Fitting a nanobody to a YlbF family regulator

How does a binder grip a surface that is both greasy and polar? The helices at this site on a YlbF family regulator mix methionines and aromatic rings with amides and carboxylates. Burying the first kind is usually rewarded, while burying the second costs hydrogen bonds to water that must be replaced. All structures and outcomes here are computed rather than measured.

Target sequence: MDNVYDIAHELARALKESEQYKHYKHMKEKVSENEDLSEMINDFQEKNMAMQTQQMLDGTPTEELISQVQSLYQIVMADPLTAQYIQAEIAFTQVVSDIYGILGEVIRVE

Starting nanobody: EVQLVESGGGLVQPGGSLRLSCAASGFAFGLYNIGWFRQAPGQEREFVALISYNGGYTDYSDSAKGRFTISRDNAKNTVYLQMNSLKPEDTGVYFCAAAEYVGSAVPLGSKVYWGQGTQVTVSS

Predicted structure:
Amino acid sequence: MDNVYDIAHELARALKESEQYKHYKHMKEKVSENEDLSEMINDFQEKNMAMQTQQMLDGTPTEELISQVQSLYQIVMADPLTAQYIQAEIAFTQVVSDIYGILGEVIRVE
Amino acid sequence: EVQLVESGGGLVQPGGSLRLSCAASGFAFGLYNIGWFRQAPGQEREFVALISYNGGYTDYSDSAKGRFTISRDNAKNTVYLQMNSLKPEDTGVYFCAAAEYVGSAVPLGSKVYWGQGTQVTVSS
């Protein structure tokens, strides 16, 4: 019977072997090989972060910023490589979030 | 349950340097964008620097560009703000804040977690 630390390392290995991790890593590498695609993704993500950060300051993003982010998102999602990168990122972060959710149930000792 | 603790503030002369740390506990730190904000007495809290959950994107206010560097160490659940060439106008309480990044283009209602702040004073 493996102890908790051995099982935690097995979980880390399983995560690295998951289709979500492999796909995200693959798409990140493919996009990084293309300067134009990398720049397109960076532009979108920078504006998306700016929009999401305004809520951290209790602000409402301007209609102009919202429109810019939505336009960049449509451009990114129209290209099959950048679209796959964004989708892969979302899928992988969801897996990680789910794992932490499982751990969170135990951390709430009642 | 989710806690952010800033440290590294202090009194420094103009031209000096400080390194702020934001240590996080109680959540999946690697899924969160982290920002540094500051507030001088009688003023609104203002943006200083932002780093994405994966470290791939950073942004800085105009006043921070070229002088401050944000970085993160997800293994230590910590974000750093290296502040160089400090000026009296950098004086204020510095807060870190965390919110989960969403890769789709929607305005977020994500919960924002704030630290208690660390005082930075730049005076001659």
């Amino acid at each position: 019977m493996d102890n908790v630390y051995d099982i935690a390392h097995e979980l880390a290995r399983a995560l690295k072997e998951s289709e979500q991790y492999k796909h995200y890593k693959h798409m990140k590498e493919k996009v990084s090989e293309n300067e134009d695609l990398s720049e397109m993704i960076n532009d979108f993500q920078e504006k998306n972060m700016a929009m999401q950060t305004q809520q951290m300051l209790d602000g409402t993003p301007t209609e102009e910023l919202i429109s810019q982010v939505q336009s960049l998102y449509q451009i990114v999602m129209a290209d099959p490589l950048t679209a796959q990168y964004i989708q892969a990122e979302i899928a992988f972060t969801q897996v990680v979030s789910d794992i932490y959710g499982i751990l969170g149930e135990v951390i709430r000792v009642e | 349950e989710v806690q952010l603790v800033e440290s590294g503030g202090g009194l420094v002369q103009p031209g000096g340097s400080l390194r702020l740390s934001c240590a996080a506990s109680g959540f999946a730190f690697g899924l969160y964008n982290i920002g540094w904000f500051r507030q001088a007495p009688g003023q609104e809290r203002e943006f200083v620097a932002l780093i994405s959950y994966n470290g791939g994107y950073t942004d800085y206010s105009d006043s921070a560009k070229g002088r401050f560097t944000i970085s993160r160490d997800n293994a230590k659940n910590t974000v750093y703000l290296q502040m160089n060439s400090l000026k009296p106008e950098d004086t204020g309480v510095y807060f870190c804040a965390a919110a989960e990044y969403v890769g789709s283009a929607v305005p977020l209602g994500s919960k924002v977690y704030w630290g208690q702040g660390t005082q930075v004073t730049v005076s001659s």

Residues are numbered sequentially along each chain, without an antibody numbering scheme. Each variant makes one binder mutation in the working design, the best so far, and is compared with it.

Problem 1. A quick check on A105I: predicted gain, loss, or wash? Solution. Gain. In CDR3, alanine touches target V69 and Y73; isoleucine keeps both and adds Q70. Binder V106 also gains a backbone hydrogen bond to target N48, and binder L108 reaches target P61. The larger nonpolar side chain may seat the loop better. A105I joins the working design.

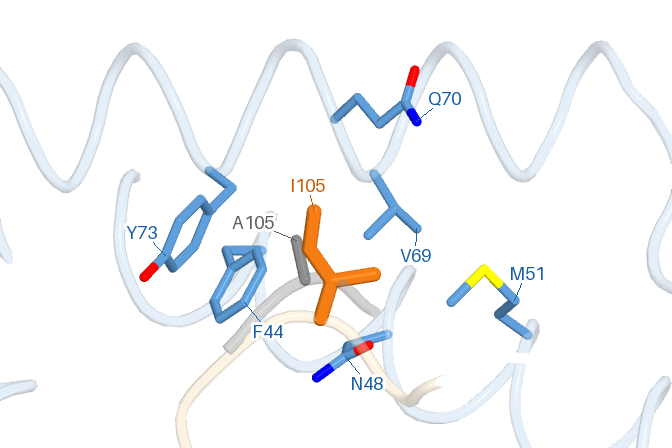
A105I, with the old side chain gray, the new one orange, and target residues including V69, Q70 and Y73 blue. These views use one predicted model apiece and draw its polar contacts as dashes; the description keeps to bonds found in a majority of the models.

Problem 2. For predicted binding, is S110G an upgrade or a downgrade? Solution. Neither; a sideways move. The CDR3 serine hydrogen-bonds to target Q55, which glycine only grazes. A new bond from binder S104 to target Q45 may compensate. The working design keeps serine.

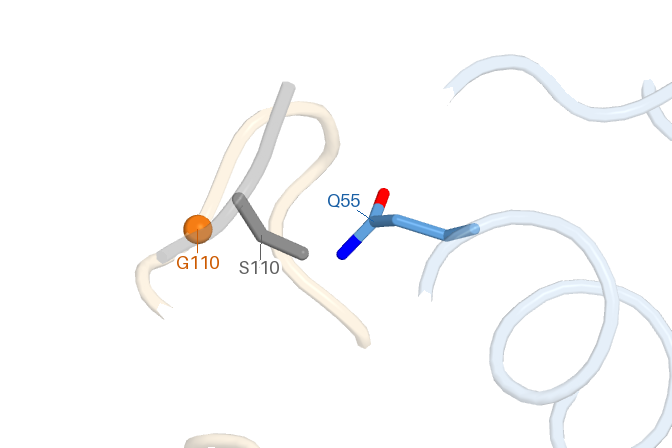
S110G beside target Q55.

Problem 3. Is N33L favourable or unfavourable for modelled binding? Solution. Unfavourable. This CDR1 asparagine rests against target M49 and hydrogen-bonds to Q52. Leucine touches both but cannot make that bond, so it probably covers a polar group without satisfying it. Asparagine stays.

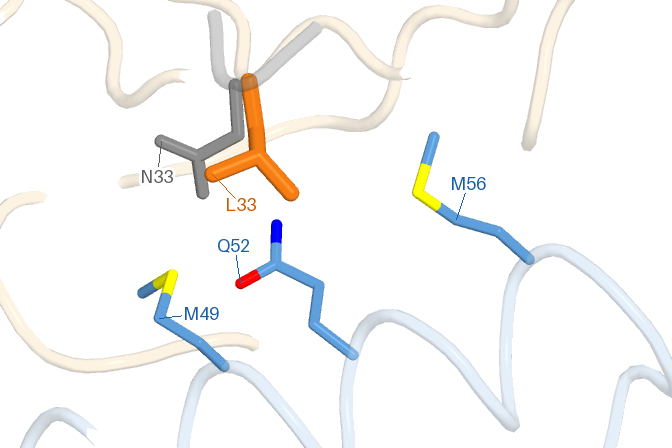
N33L with target M49, Q52 and M56.

Problem 4. Is N33I expected to disrupt association with the target? Solution. Yes, association is predicted to suffer. Isoleucine also contacts target M49 and Q52 while giving up the hydrogen bond. Two differently shaped hydrocarbons fall short, which suggests that the amide is what matters. N33 remains.

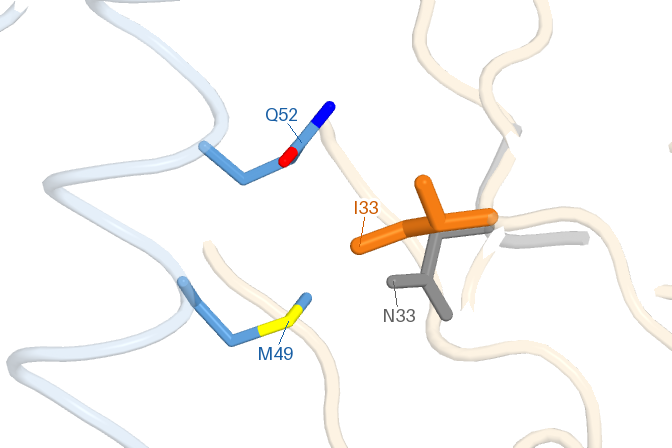
N33I with target M49 and Q52.

Problem 5. Does F27I compute as a gain, a loss, or a wash? Solution. A loss. The CDR1 phenylalanine lies against target Y100 and I107, whereas isoleucine finds no lasting contact. The ring apparently supplies reach and a broad face that the shorter side chain lacks, and it is retained.

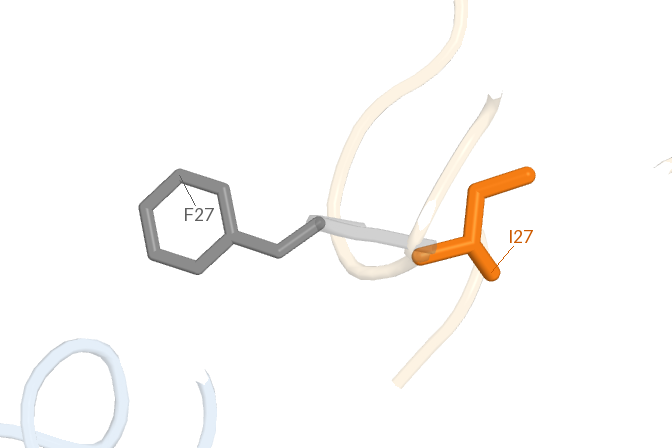
F27I, with the old binder laid onto the new pose.

Problem 6. Is L108M a predicted upgrade or downgrade? Solution. A downgrade. Leucine in CDR3 meets P61 in a target loop; methionine settles against target Q55 instead. Exchanging a nonpolar partner for a polar one, with a more flexible side chain, plausibly explains the cost. Leucine stays.

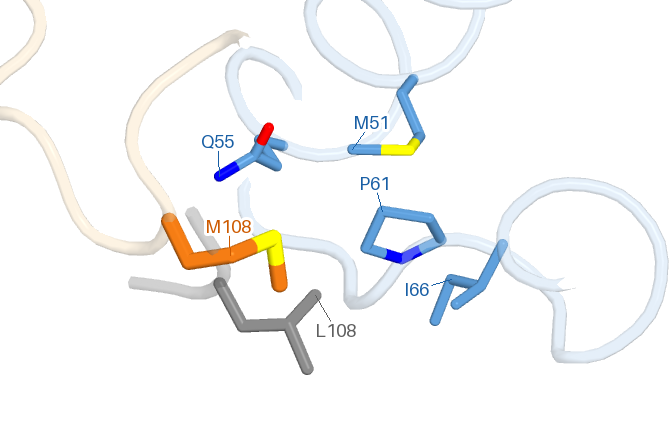
L108M with target M51, Q55, P61 and I66.

Problem 7. Should we expect V106H to be favourable or unfavourable for binding? Solution. Unfavourable. This CDR3 valine nestles against target N48 and Q52, with its backbone hydrogen-bonded to N48. Histidine merely brushes target M51, and neighbouring binder I105 loses target V69 and Q70. The ring seems to displace the loop, and the working design keeps valine.

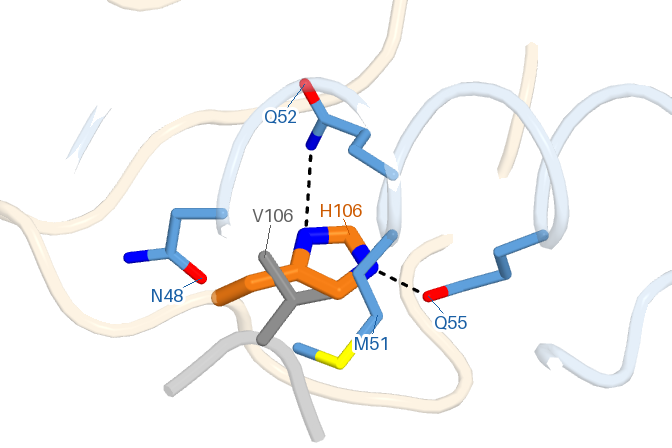
V106H with target N48, M51, Q52 and Q55.

Problem 8. Does A28P disrupt the modelled association? Solution. No, it is about unchanged. Alanine and proline both lean on target Y100, so this CDR1 position appears to tolerate a constrained backbone without profiting from it. Alanine remains.

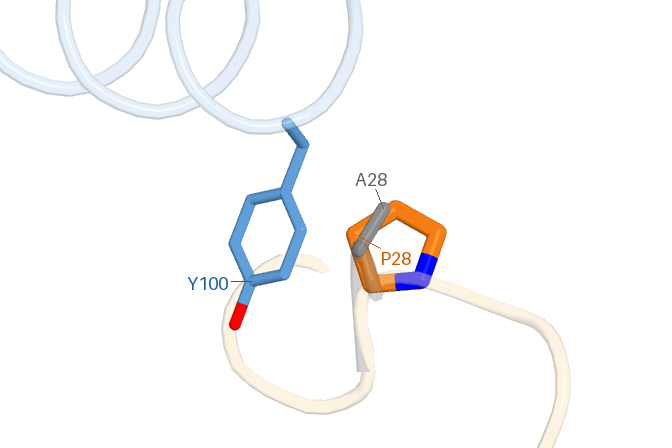
A28P beside target Y100.

Problem 9. What is the prediction for L108G: gain, loss, or wash? Solution. Loss. Glycine gives up leucine's contact with target P61 and hardly reaches Q55. Backbone hydrogen bonds from binder V106 to target N48 and from binder P107 to target Q55 also disappear. Leucine, which stays, may therefore brace a whole stretch of CDR3.

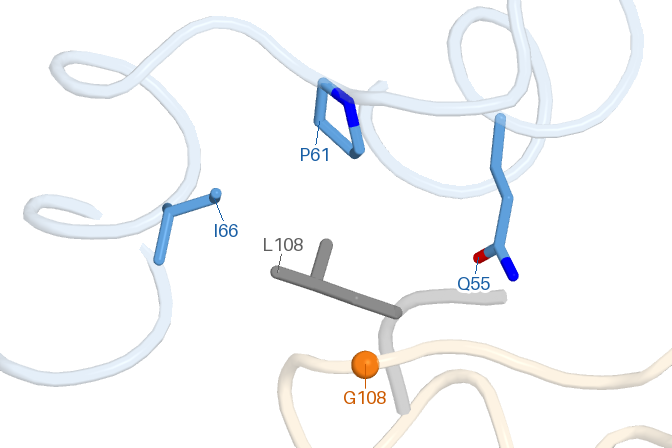
L108G with target Q55, P61 and I66.

Problem 10. For computed binding, is G30E an upgrade or a downgrade? Solution. A downgrade. The CDR1 glycine has no stable target partner, and glutamate adds a hydrogen bond to target Y100. However, binder L31 loses target V96, and binder Y101 loses target E89. The new bond perhaps fails to repay those shifts and the cost of partly desolvating a charge. Glycine is kept.

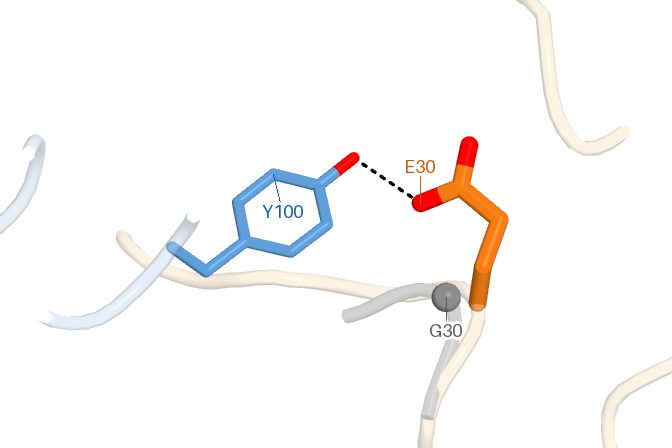
G30E beside target Y100.

Problem 11. Is L31F favourable or unfavourable for predicted binding? Solution. Unfavourable. Leucine in CDR1 covers target T93, V96 and S97. Phenylalanine trades S97 for target Y100, while binder Y53 loses its contact with target T93. The ring may be too bulky to lie as neatly along this helix. Leucine remains.

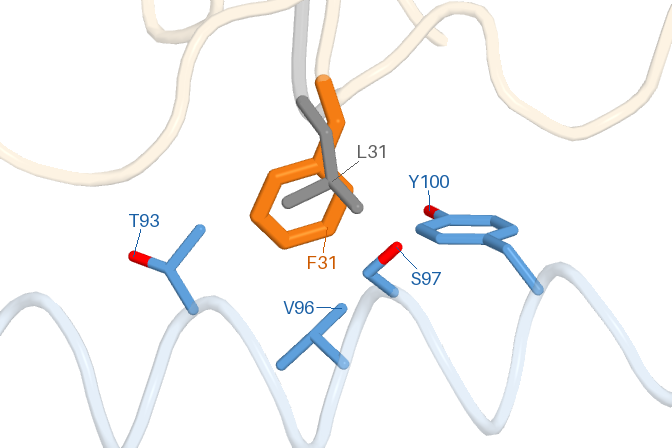
L31F with target T93, V96, S97 and Y100.

Problem 12. Does Y57R disrupt association with the target? Solution. No, association is predicted to improve. The CDR2 tyrosine rests on target E46 and M49. Arginine keeps both, forms a salt bridge with E46, and hydrogen-bonds to target N42 and Q45. Its hydrocarbon stem and charged, hydrogen-donating tip seem well matched to this mixed patch. Y57R joins A105I in the working design.

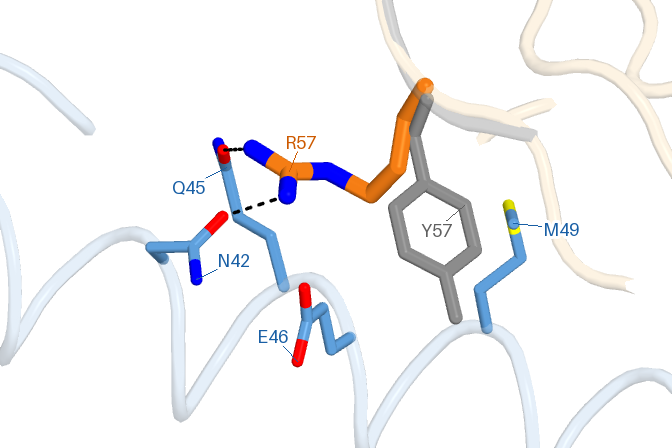
Y57R with target N42, Q45, E46 and M49.

Problem 13. A quick check on Y101V: modelled gain, loss, or wash? Solution. Gain. The CDR3 tyrosine touches and hydrogen-bonds to target E89, while valine only skims target Q52, so its own contacts do not explain the result. Removing the ring may let other residues settle: binder L31, N33 and V102 gain packing against target Y100, Q52 and I90, respectively. Y101V is carried forward.

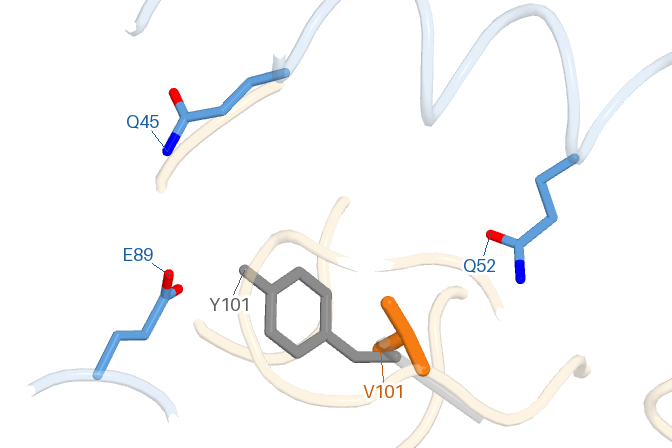
Y101V with target Q45, Q52 and E89.

Problem 14. Is V106Y an upgrade or a downgrade for expected binding? Solution. A large downgrade. Valine now fits against target N48, M51 and Q52. Tyrosine exchanges M51 for target M49 and loses the backbone bond to N48. Hydrogen bonds from binder E100 to target Q52 and from binder S110 to target Q55 also go, suggesting that the bulky ring pushes CDR3 out of register. Valine stays.

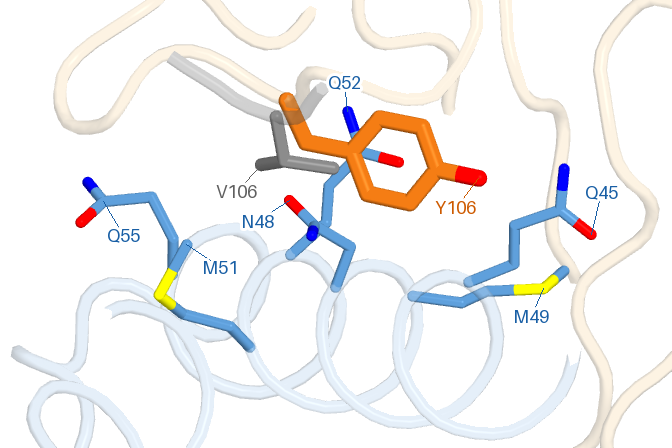
V106Y with target residues including N48, M49, M51 and Q52.

Problem 15. Is L108I computed to be favourable or unfavourable? Solution. Neither; it looks neutral. Leucine by now contacts target M51, P61 and I66, and isoleucine keeps M51 and I66. Taken with the methionine and glycine variants, this suggests a preference for a branched hydrocarbon of about this size. The working design keeps leucine.

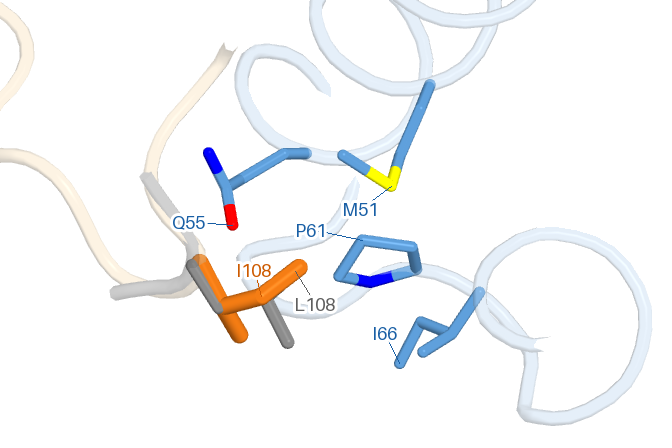
L108I with target M51, Q55, P61 and I66.

Problem 16. With R57 and V101 now in the binder, does V106H disrupt predicted association? Solution. Yes, severely. Histidine hydrogen-bonds to target Q52 and Q55 but gives up valine's packing on N48 and M51 and its backbone bond to N48. As with tyrosine, binder E100 loses its bond to target Q52, and binder L108 loses target I66. New polar contacts apparently cannot make up for a poor fit, and valine is retained.

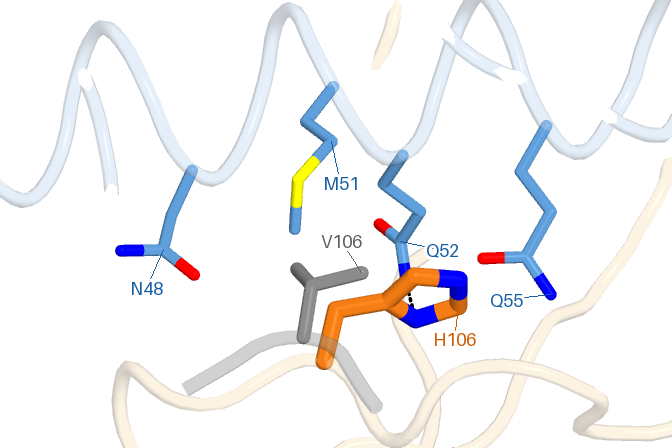
V106H with target N48, M51, Q52 and Q55.

The best design overall carries A105I, Y57R and Y101V. It is predicted to bind far better than the start, and its interface is modelled with confidence.

Final sequence: EVQLVESGGGLVQPGGSLRLSCAASGFAFGLYNIGWFRQAPGQEREFVALISYNGGRTDYSDSAKGRFTISRDNAKNTVYLQMNSLKPEDTGVYFCAAAEVVGSIVPLGSKVYWGQGTQVTVSS

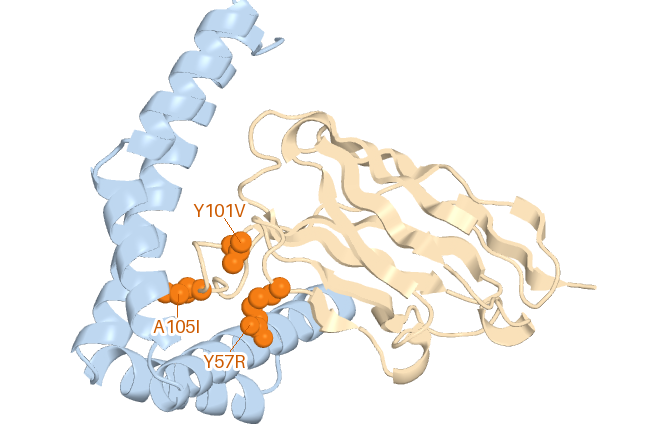
The final complex, with the target pale blue, the binder pale orange, and side chains that differ from the start as orange spheres.

What, then, does this target want? The predictions favour a CDR3 lying close along the target's amides, with the backbones of binder E100 and V106 bonded to target Q52 and N48, and those of binder P107 and G109 to target Q55. That arrangement goes with a compact valine at binder position 106, leucine or isoleucine at 108, and valine over tyrosine at 101. Isoleucine is preferred to alanine at 105, where its partner in the final model is target F44.

Elsewhere in the binder, the predictions favour an aromatic ring at 27, leucine at 31, a hydrogen-bonding amide at 33 and arginine at 57. In the final model that arginine keeps its bond to target N42, though not the salt bridge. Binder Y53 and S104 bond to target E89, and binder F37, L50 and V112 cover target M56, although no variant tests these positions.

The predictions argue against rings at binder positions 31 and 106, hydrocarbons at 33, glutamate at 30, isoleucine at 27, and glycine or methionine at 108. Overall, they favour preserving the fit of a whole loop over adding a hydrogen bond that unsettles it.